# Antibody Fv variants against a DUF721 domain-containing protein

The target is a DUF721 domain-containing protein from Oscillatoriales, possibly a single domain of it.

Target sequence (residues unprefixed): MNNIESVAIERFQTRSPIDLDSCQLNRELVGSRVVMVIDCPSTEKCHQLWRDRYLLMRRCLDLWLAHQIVISYKGHPYGRTPMRQSLA

Starting Fv (heavy chain H:, light chain L:, each numbered sequentially): VH: EVQLVQSGAEVKKPGSSVKVSCKASGGTFSESNISWVRQAPGQGLEWMGVIFLMIGLPNYAQKFQGRVTITADESTSTAYMELSSLRSEDTAVYYCARPYHDDETDEQVTYWGQGTLVTVSS VL: NFMLTQPHSVSESPGKTVTISCTRSSGSIGFNPVQWYQQRPGSAPTTVIYDDSNRPSGVPDRFSGSIDSSSNSASLTISGLKTEDEADYYCQSKDSILFTAVFGGGTKLTVL

In silico complex, binder last:
Amino acid sequence: MNNIESVAIERFQTRSPIDLDSCQLNRELVGSRVVMVIDCPSTEKCHQLWRDRYLLMRRCLDLWLAHQIVISYKGHPYGRTPMRQSLA
Amino acid sequence: EVQLVQSGAEVKKPGSSVKVSCKASGGTFSESNISWVRQAPGQGLEWMGVIFLMIGLPNYAQKFQGRVTITADESTSTAYMELSSLRSEDTAVYYCARPYHDDETDEQVTYWGQGTLVTVSS
Amino acid sequence: NFMLTQPHSVSESPGKTVTISCTRSSGSIGFNPVQWYQQRPGSAPTTVIYDDSNRPSGVPDRFSGSIDSSSNSASLTISGLKTEDEADYYCQSKDSILFTAVFGGGTKLTVL
């Protein structure tokens, strides 16, 4: 994971219009689904990220990082962006 | 308006290399990615690789790993694809392609260059 | 890695409806956006569907895209066929683990 993935996550984090420096970012594979998990240091940060979740999603899509974001606090989900489905 | 303009056709000998350019205009160069796709005569589209402009790093289809190099120059808004150790099977039209998100319409459309014919013949 | 399989050719009469399938060999079709491109002879491809089912401006509403999770496939449907719809059609999807993309083999549509 020392190639495109690690550099893309670093750039996603450091170039964010929303401050992510205090968060921990990981890509998780659930079956064939790739999810960006953003673990926040506080529920206040969770709320901030949730407000702007679709901006974060677009940036994930531009870097091919994930198609869903999970915002969490101490490992517990605060919120999940919708999965892409044309038949929903 | 978003445009991708590619360099002109090339005729190459087997064993040589070719470098095709793709100049982008419209939109912000560094916000997306540029893919390279080829099409041999009478055949379908074949994805070769991508460069993620925000991070300056490429990635390649396994078939081309070791022979293809994709780079970009932000100062000239130009991406490049170089294919080495050319064989007759590399004769194809080579396209660059760039996804673009229009903030006003929320549309996501891929723009394609006009294509560059590379002919490899002895 | 995965493959996208399309029929080699389809044909139908003007005014009728045709559906072009795009079946993904591994991983879920629904997790990565599917793009559809139209290519006329001698021309670069153009987008007719993005993000599974959306049409760019200028693409007629008789073009539609859909996903079927049970068959792990995407479909491009063209209703009210016109002779100008005669072209090659390609689907595309991505592999977010490997950071690669794949095109389907392409489908030649003939409007008789």

All structures and binding effects here are model predictions, so experiments might show something different.

1. Q: What does F to S at position L:31, in CDR-L1, do to the starting design? A: Predicted affinity is much higher. The phenylalanine lies against target S32, R33 and M83. Serine keeps only the S32 contact but adds a backbone hydrogen bond to H67. Elsewhere, H:N33 gains a hydrogen bond to the D62 backbone and H:E31 a salt bridge to R59. A smaller side chain may let the antibody settle more closely onto the target. This variant becomes the template, the design on which further mutations are made.

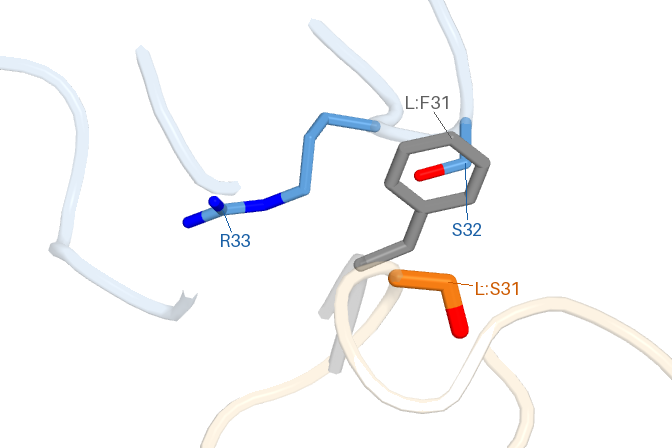
F to S at position L:31 near target S32 and R33, with the old binder laid onto the new pose (old side chain gray, new orange, target residues blue). In every panel, a dashed line is a polar contact in that particular model; a bond that most other predictions lack is treated as absent in the text.

2. Q: How does Q to Y at position H:108, in CDR-H3, compare with the template? A: It ranks about the same. Glutamine hydrogen bonds to R84, whereas tyrosine rests on L61 and hydrogen bonds to the side chain and backbone of D62. Contacts of H:N33 with W64, L:P33 with R84 and L:S96 with V34 disappear, so gains and losses may cancel. The template is unchanged.

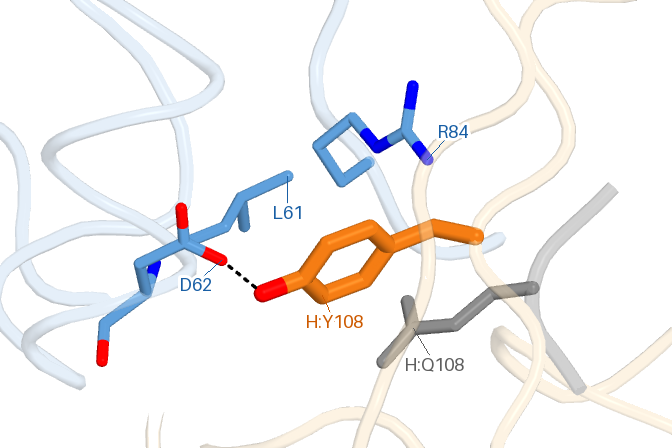
Q to Y at position H:108, with target L61, D62 and R84.

3. Q: What follows from Q to R at position H:108 together with G to R at position L:30, in CDR-L1? A: The pair is favored by the calculation. H:R108 gives up the hydrogen bond to R84 and lies against L61. L:R30 makes a backbone hydrogen bond to R33, which glycine only grazed. H:L57 also meets I4, while the H:E31 salt bridge is lost. Neither mutation can be credited alone, and both enter the template.

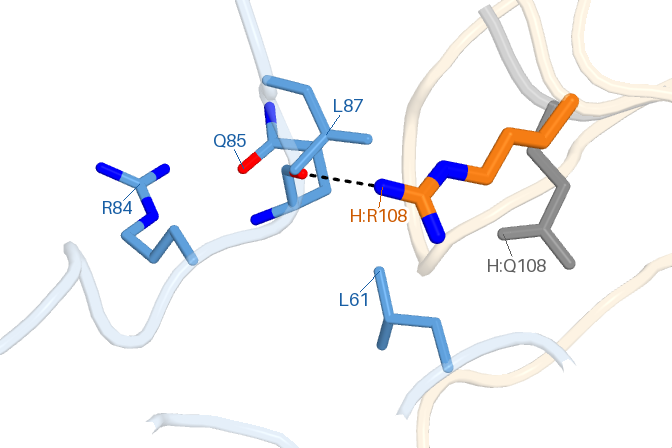
Q to R at position H:108, with target L61, R84, Q85 and L87.

4. Q: What is the effect of R to M at position H:108? A: Predicted affinity is essentially unchanged. Methionine loses the contact with L61 and finds no stable partner on the target, while H:G56 gains a backbone hydrogen bond to R11. Neither the arginine's charge nor its packing appears essential here. The template keeps H:R108.

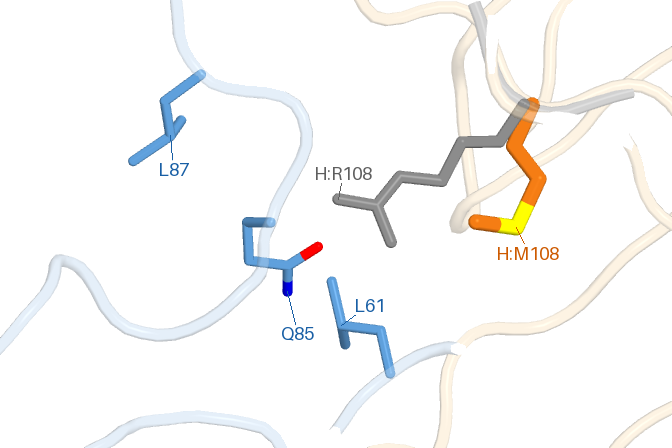
R to M at position H:108, with target L61, Q85 and L87.

5. Q: How does S to L at position L:31 fare? A: It ranks lower than the template. Leucine touches S32, R33 and H67, but the backbone hydrogen bond to H67 goes, as does the one from neighboring L:R30 to R33. A new salt bridge between L:D52 and R84 does not make up the difference. As with phenylalanine, bulk probably keeps this loop from its preferred backbone contacts. Serine stays.

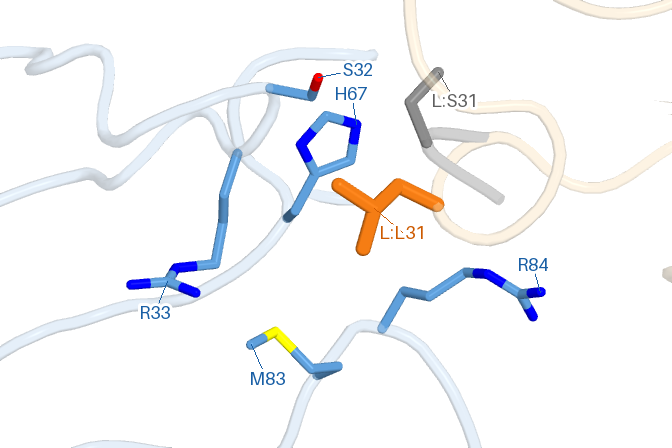
S to L at position L:31 near target S32, R33 and H67, with the old binder laid onto the new pose.

6. Q: What happens with I to E at position H:55, in CDR-H2, plus R to D at position L:30? A: The combination is computed to be neutral. Glutamate loses isoleucine's contact with A8, keeps those with R11 and L63, and adds a salt bridge to R59 and a backbone hydrogen bond to R15. Next door, H:M54 lets go of R59 and L63, which may offset those gains. L:D30 preserves the backbone bond to R33 despite the reversed charge. Neither mutation is kept.

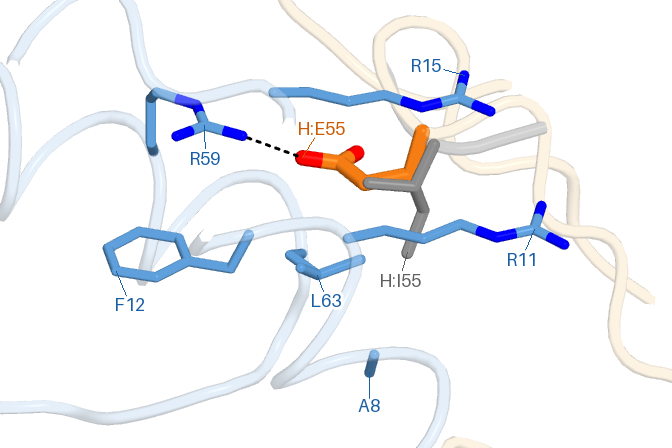
I to E at position H:55, with target A8, R11, R15, R59 and L63.

7. Q: Where does N to L at position H:33, in CDR-H1, rank? A: About level with the template. Leucine still lies against W64, but its nonpolar side chain cannot reproduce asparagine's hydrogen bond to the D62 backbone. New contacts, including a backbone hydrogen bond between H:G56 and R11, may compensate in this setting. The template retains asparagine.

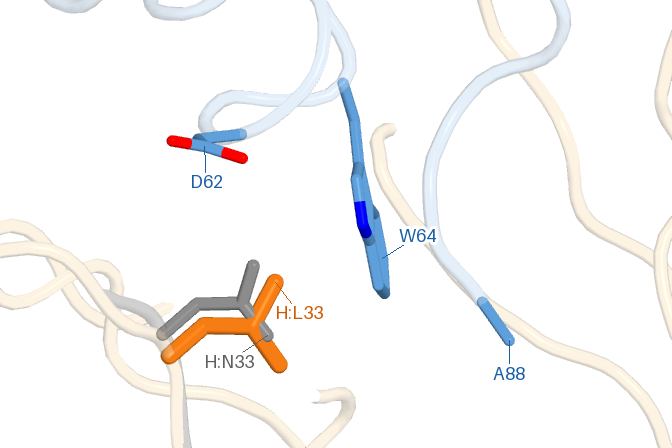
N to L at position H:33, with target D62, W64 and A88.

8. Q: What does G to D at position H:56, in CDR-H2, do? A: It is computed to be favorable. Glycine only brushes R11 and R15, whereas aspartate makes a backbone hydrogen bond to R11. That bond also appears with glycine in variants 4 to 7, none of which ranks higher, so it is unlikely to be the whole explanation. Negative charge near these arginines or a less flexible loop might help, although no salt bridge is seen. H:D56 joins the template.

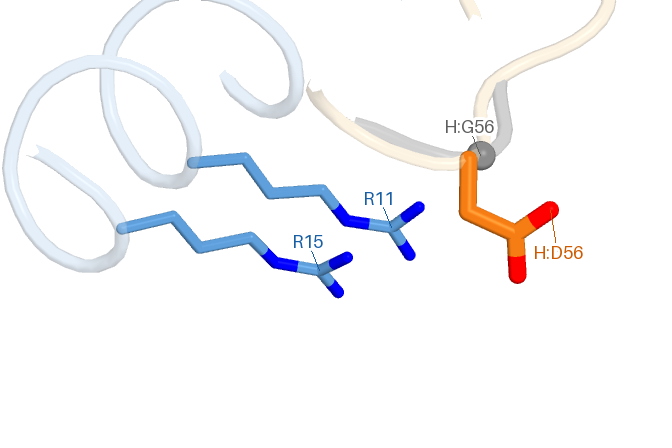
G to D at position H:56, with target R11 and R15.

9. Q: How does I to V at position L:97, in CDR-L3, compare? A: The calculation has no clear preference. Both residues make a backbone hydrogen bond to N2, and shortening the side chain by one carbon leaves it intact. The extra carbon seems to contribute little, and the template stays as it is.

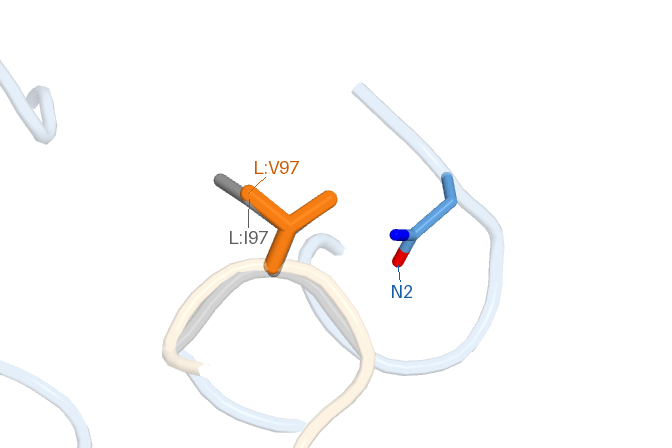
I to V at position L:97, with target N2.

10. Q: What does S to L at position L:31 do now that the template carries H:D56? A: Predicted affinity is much lower. Serine touches S32 and makes the backbone hydrogen bond to H67, but the leucine variant cannot be placed reliably on the target, so its contacts offer no explanation. The direction agrees with variant 5 and suggests limited room at this site. Serine is retained.

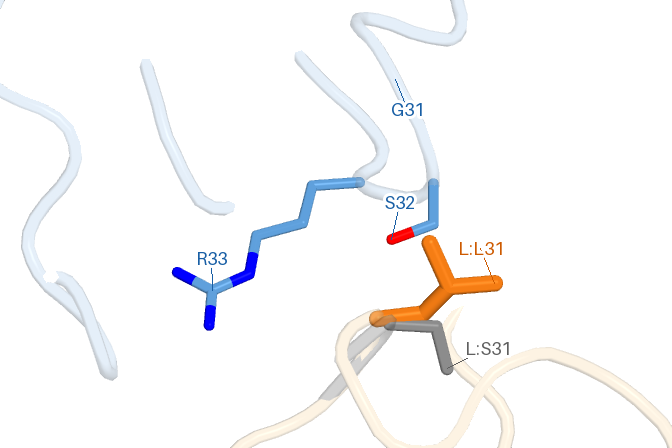
S to L at position L:31 near target G31, S32 and R33, with the variant laid onto the earlier design's pose.

11. Q: What is the result of M to G at position H:54, in CDR-H2? A: The ranking hardly moves. Methionine lies across R59, D62 and L63, while glycine has only a glancing contact with R15. The methionine's packing evidently adds little net predicted affinity, a reminder that a side chain can touch the target without being needed. The template is unchanged.

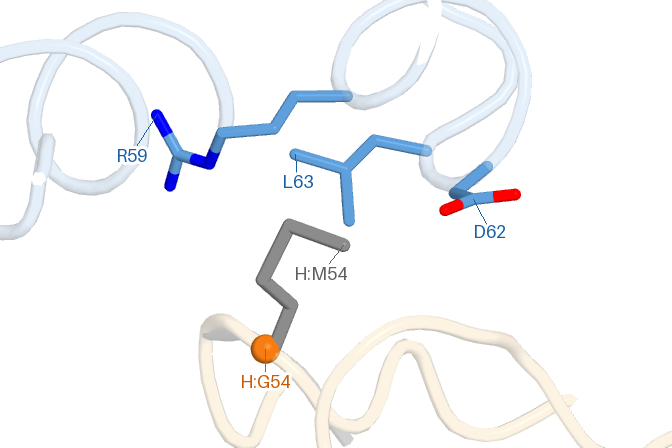
M to G at position H:54, with target R59, D62 and L63.

12. Q: How does D to F at position H:103, in CDR-H3, fare? A: It is strongly disfavored by the calculation. Aspartate forms a salt bridge with R58, and phenylalanine finds no lasting contact to replace it. The binder shifts on the target, and H:H101 loses both its hydrogen bond and its packing with R58. The charge pair probably anchors this part of the loop, though the added bulk could also matter. Aspartate stays.

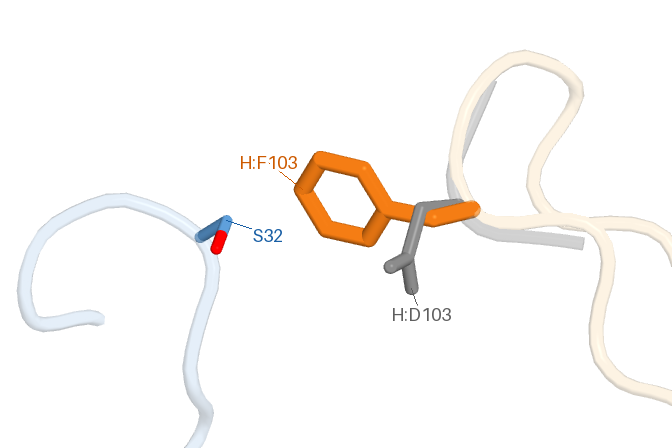
D to F at position H:103, with target S32 and the old binder laid onto the new pose.

13. Q: What comes of L to E at position H:57, in CDR-H2, combined with R to Y at position H:108? A: The variant ranks far lower. Leucine covers I4, V7 and A8, but glutamate reaches only I4, and H:I55 loses its backbone hydrogen bonds to R11 and R15. Tyrosine trades arginine's contact with R84 for the L61 and D62 contacts seen in variant 2. Since tyrosine is tolerated there, placing a charge on a nonpolar patch is the likelier cause, although the mutations are not separated here. Neither is kept.

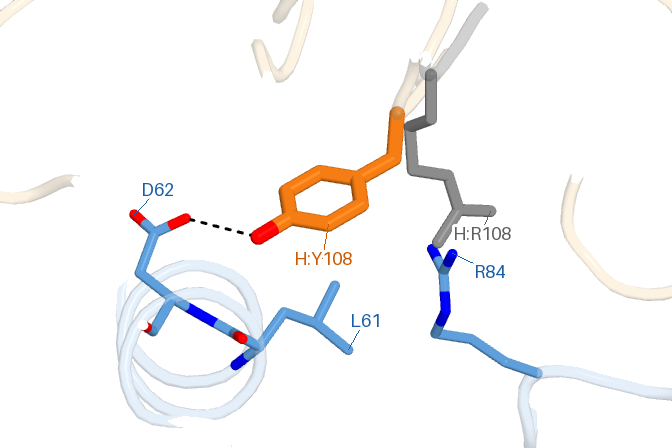
R to Y at position H:108, with target L61, D62 and R84.

14. Q: What is the effect of D to Q at position H:56? A: Predicted affinity is about the same. Glutamine keeps the backbone hydrogen bond to R11 without carrying a charge. This argues against charge as the main reason for the gain in variant 8, and fits the idea that replacing glycine steadies the loop. The template keeps aspartate.

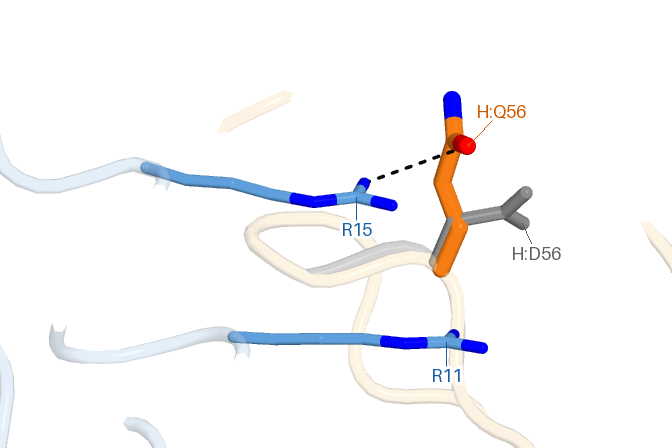
D to Q at position H:56, with target R11 and R15.

15. Q: Where does M to Y at position H:54 rank? A: Alongside the template. Tyrosine keeps methionine's contacts with R59 and L63 but not the one with D62. With glycine, methionine and tyrosine all ranking alike, this position appears indifferent to side-chain size. Methionine remains.

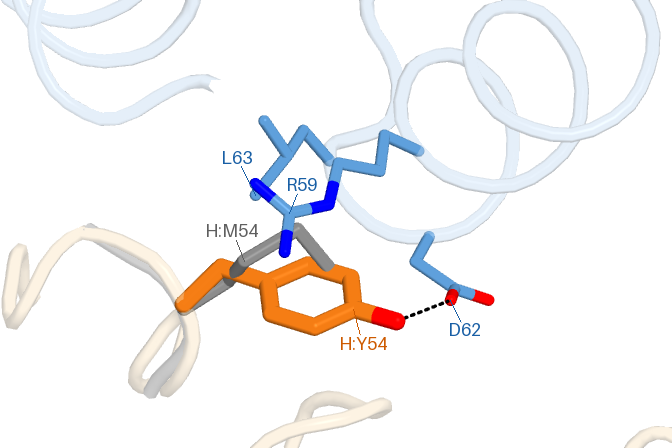
M to Y at position H:54, with target R59, D62 and L63.

16. Q: What does N to L at position H:33 do on the template containing H:D56? A: It is computed to be highly unfavorable. As in variant 7, leucine keeps the W64 contact and loses the hydrogen bond to the D62 backbone. This time the binder also moves, and the salt bridge between H:D103 and R58 breaks. The contacts do not show why the two templates respond so differently, but a mutation tolerated in one need not be tolerated in another. Asparagine stays.

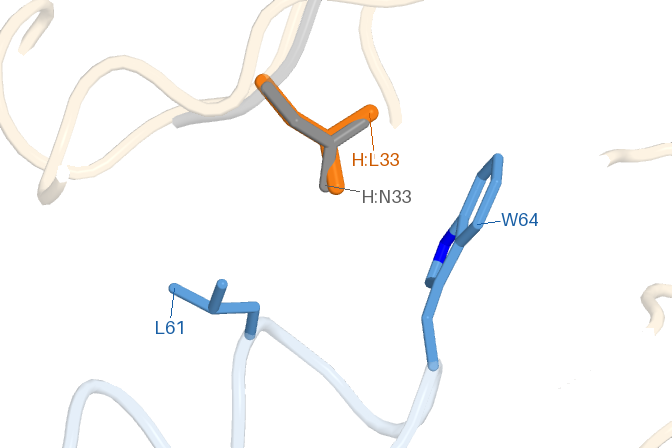
N to L at position H:33 near target L61 and W64, with the old binder laid onto the new pose.

17. Q: How do N to D at position H:59, in CDR-H2, and S to T at position L:31 fare together? A: Predicted affinity is lower. H:D59 still touches I4, now putting a charge beside a nonpolar side chain. L:T31 hydrogen bonds to the S32 backbone and makes a backbone bond to R33, but loses the one to H67. H:N33 also comes away from W64. Either mutation could be responsible, and neither is carried forward.

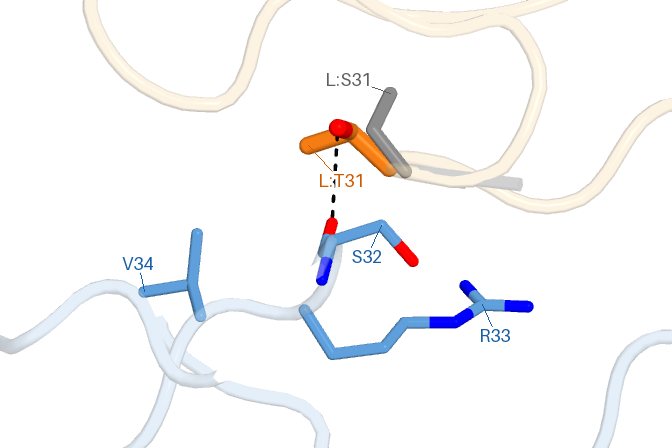
S to T at position L:31, with target S32, R33 and V34.

18. Q: What happens with L to I at position H:57? A: It is disfavored by the calculation. Isoleucine keeps the V7 contact and reaches R11 but leaves I4 and A8, while H:I55 loses its backbone hydrogen bond to R15. The two side chains match in size and are both nonpolar, so shape probably matters: branching next to the backbone seems to fit this helix less well. Leucine stays.

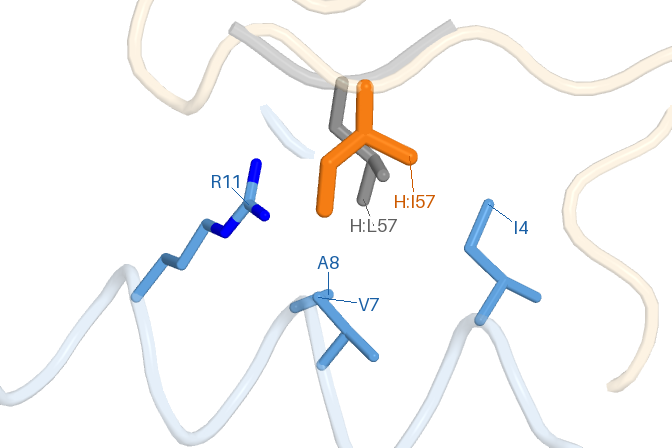
L to I at position H:57, with target I4, V7, A8 and R11.

The best design overall is variant 8, which ranks far higher than the start and has a confidently predicted interface. It carries F to S at position L:31, G to R at position L:30, Q to R at position H:108 and G to D at position H:56.

Final sequence: VH: EVQLVQSGAEVKKPGSSVKVSCKASGGTFSESNISWVRQAPGQGLEWMGVIFLMIDLPNYAQKFQGRVTITADESTSTAYMELSSLRSEDTAVYYCARPYHDDETDERVTYWGQGTLVTVSS VL: NFMLTQPHSVSESPGKTVTISCTRSSGSIRSNPVQWYQQRPGSAPTTVIYDDSNRPSGVPDRFSGSIDSSSNSASLTISGLKTEDEADYYCQSKDSILFTAVFGGGTKLTVL

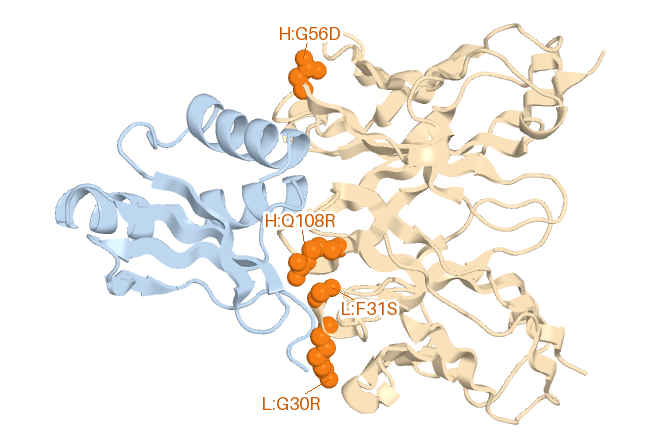
The whole final complex, with the target pale blue, the binder pale orange and the side chains that differ from the start as orange spheres.

The predictions favor a binder that covers the target's nonpolar surface and holds its edges with polar contacts. Target W64 is surrounded by H:N33, H:W47, H:V50, H:F52, L:K94 and L:F99, though only H:N33 among these is varied. Against I4, V7 and A8, leucine is preferred at H:57. The calculations also favor aspartate at H:103 to pair with R58, asparagine at H:33 to bond to the D62 backbone, and a small serine at L:31 that allows the backbone bond to H67. At H:56, aspartate ranks above glycine, and glutamine does about as well. The arginines at L:30 and H:108 are favored as a pair, but neither charge appears required, and H:54 and L:97 accept the replacements tried.

The predictions argue against bulky nonpolar residues at L:31, against replacing the acid at H:103 with an aromatic ring, and against isoleucine or, probably, a charge at H:57. Leucine at H:33 is risky because its effect depends on the template, and aspartate at H:59 with threonine at L:31 is disfavored as a combination.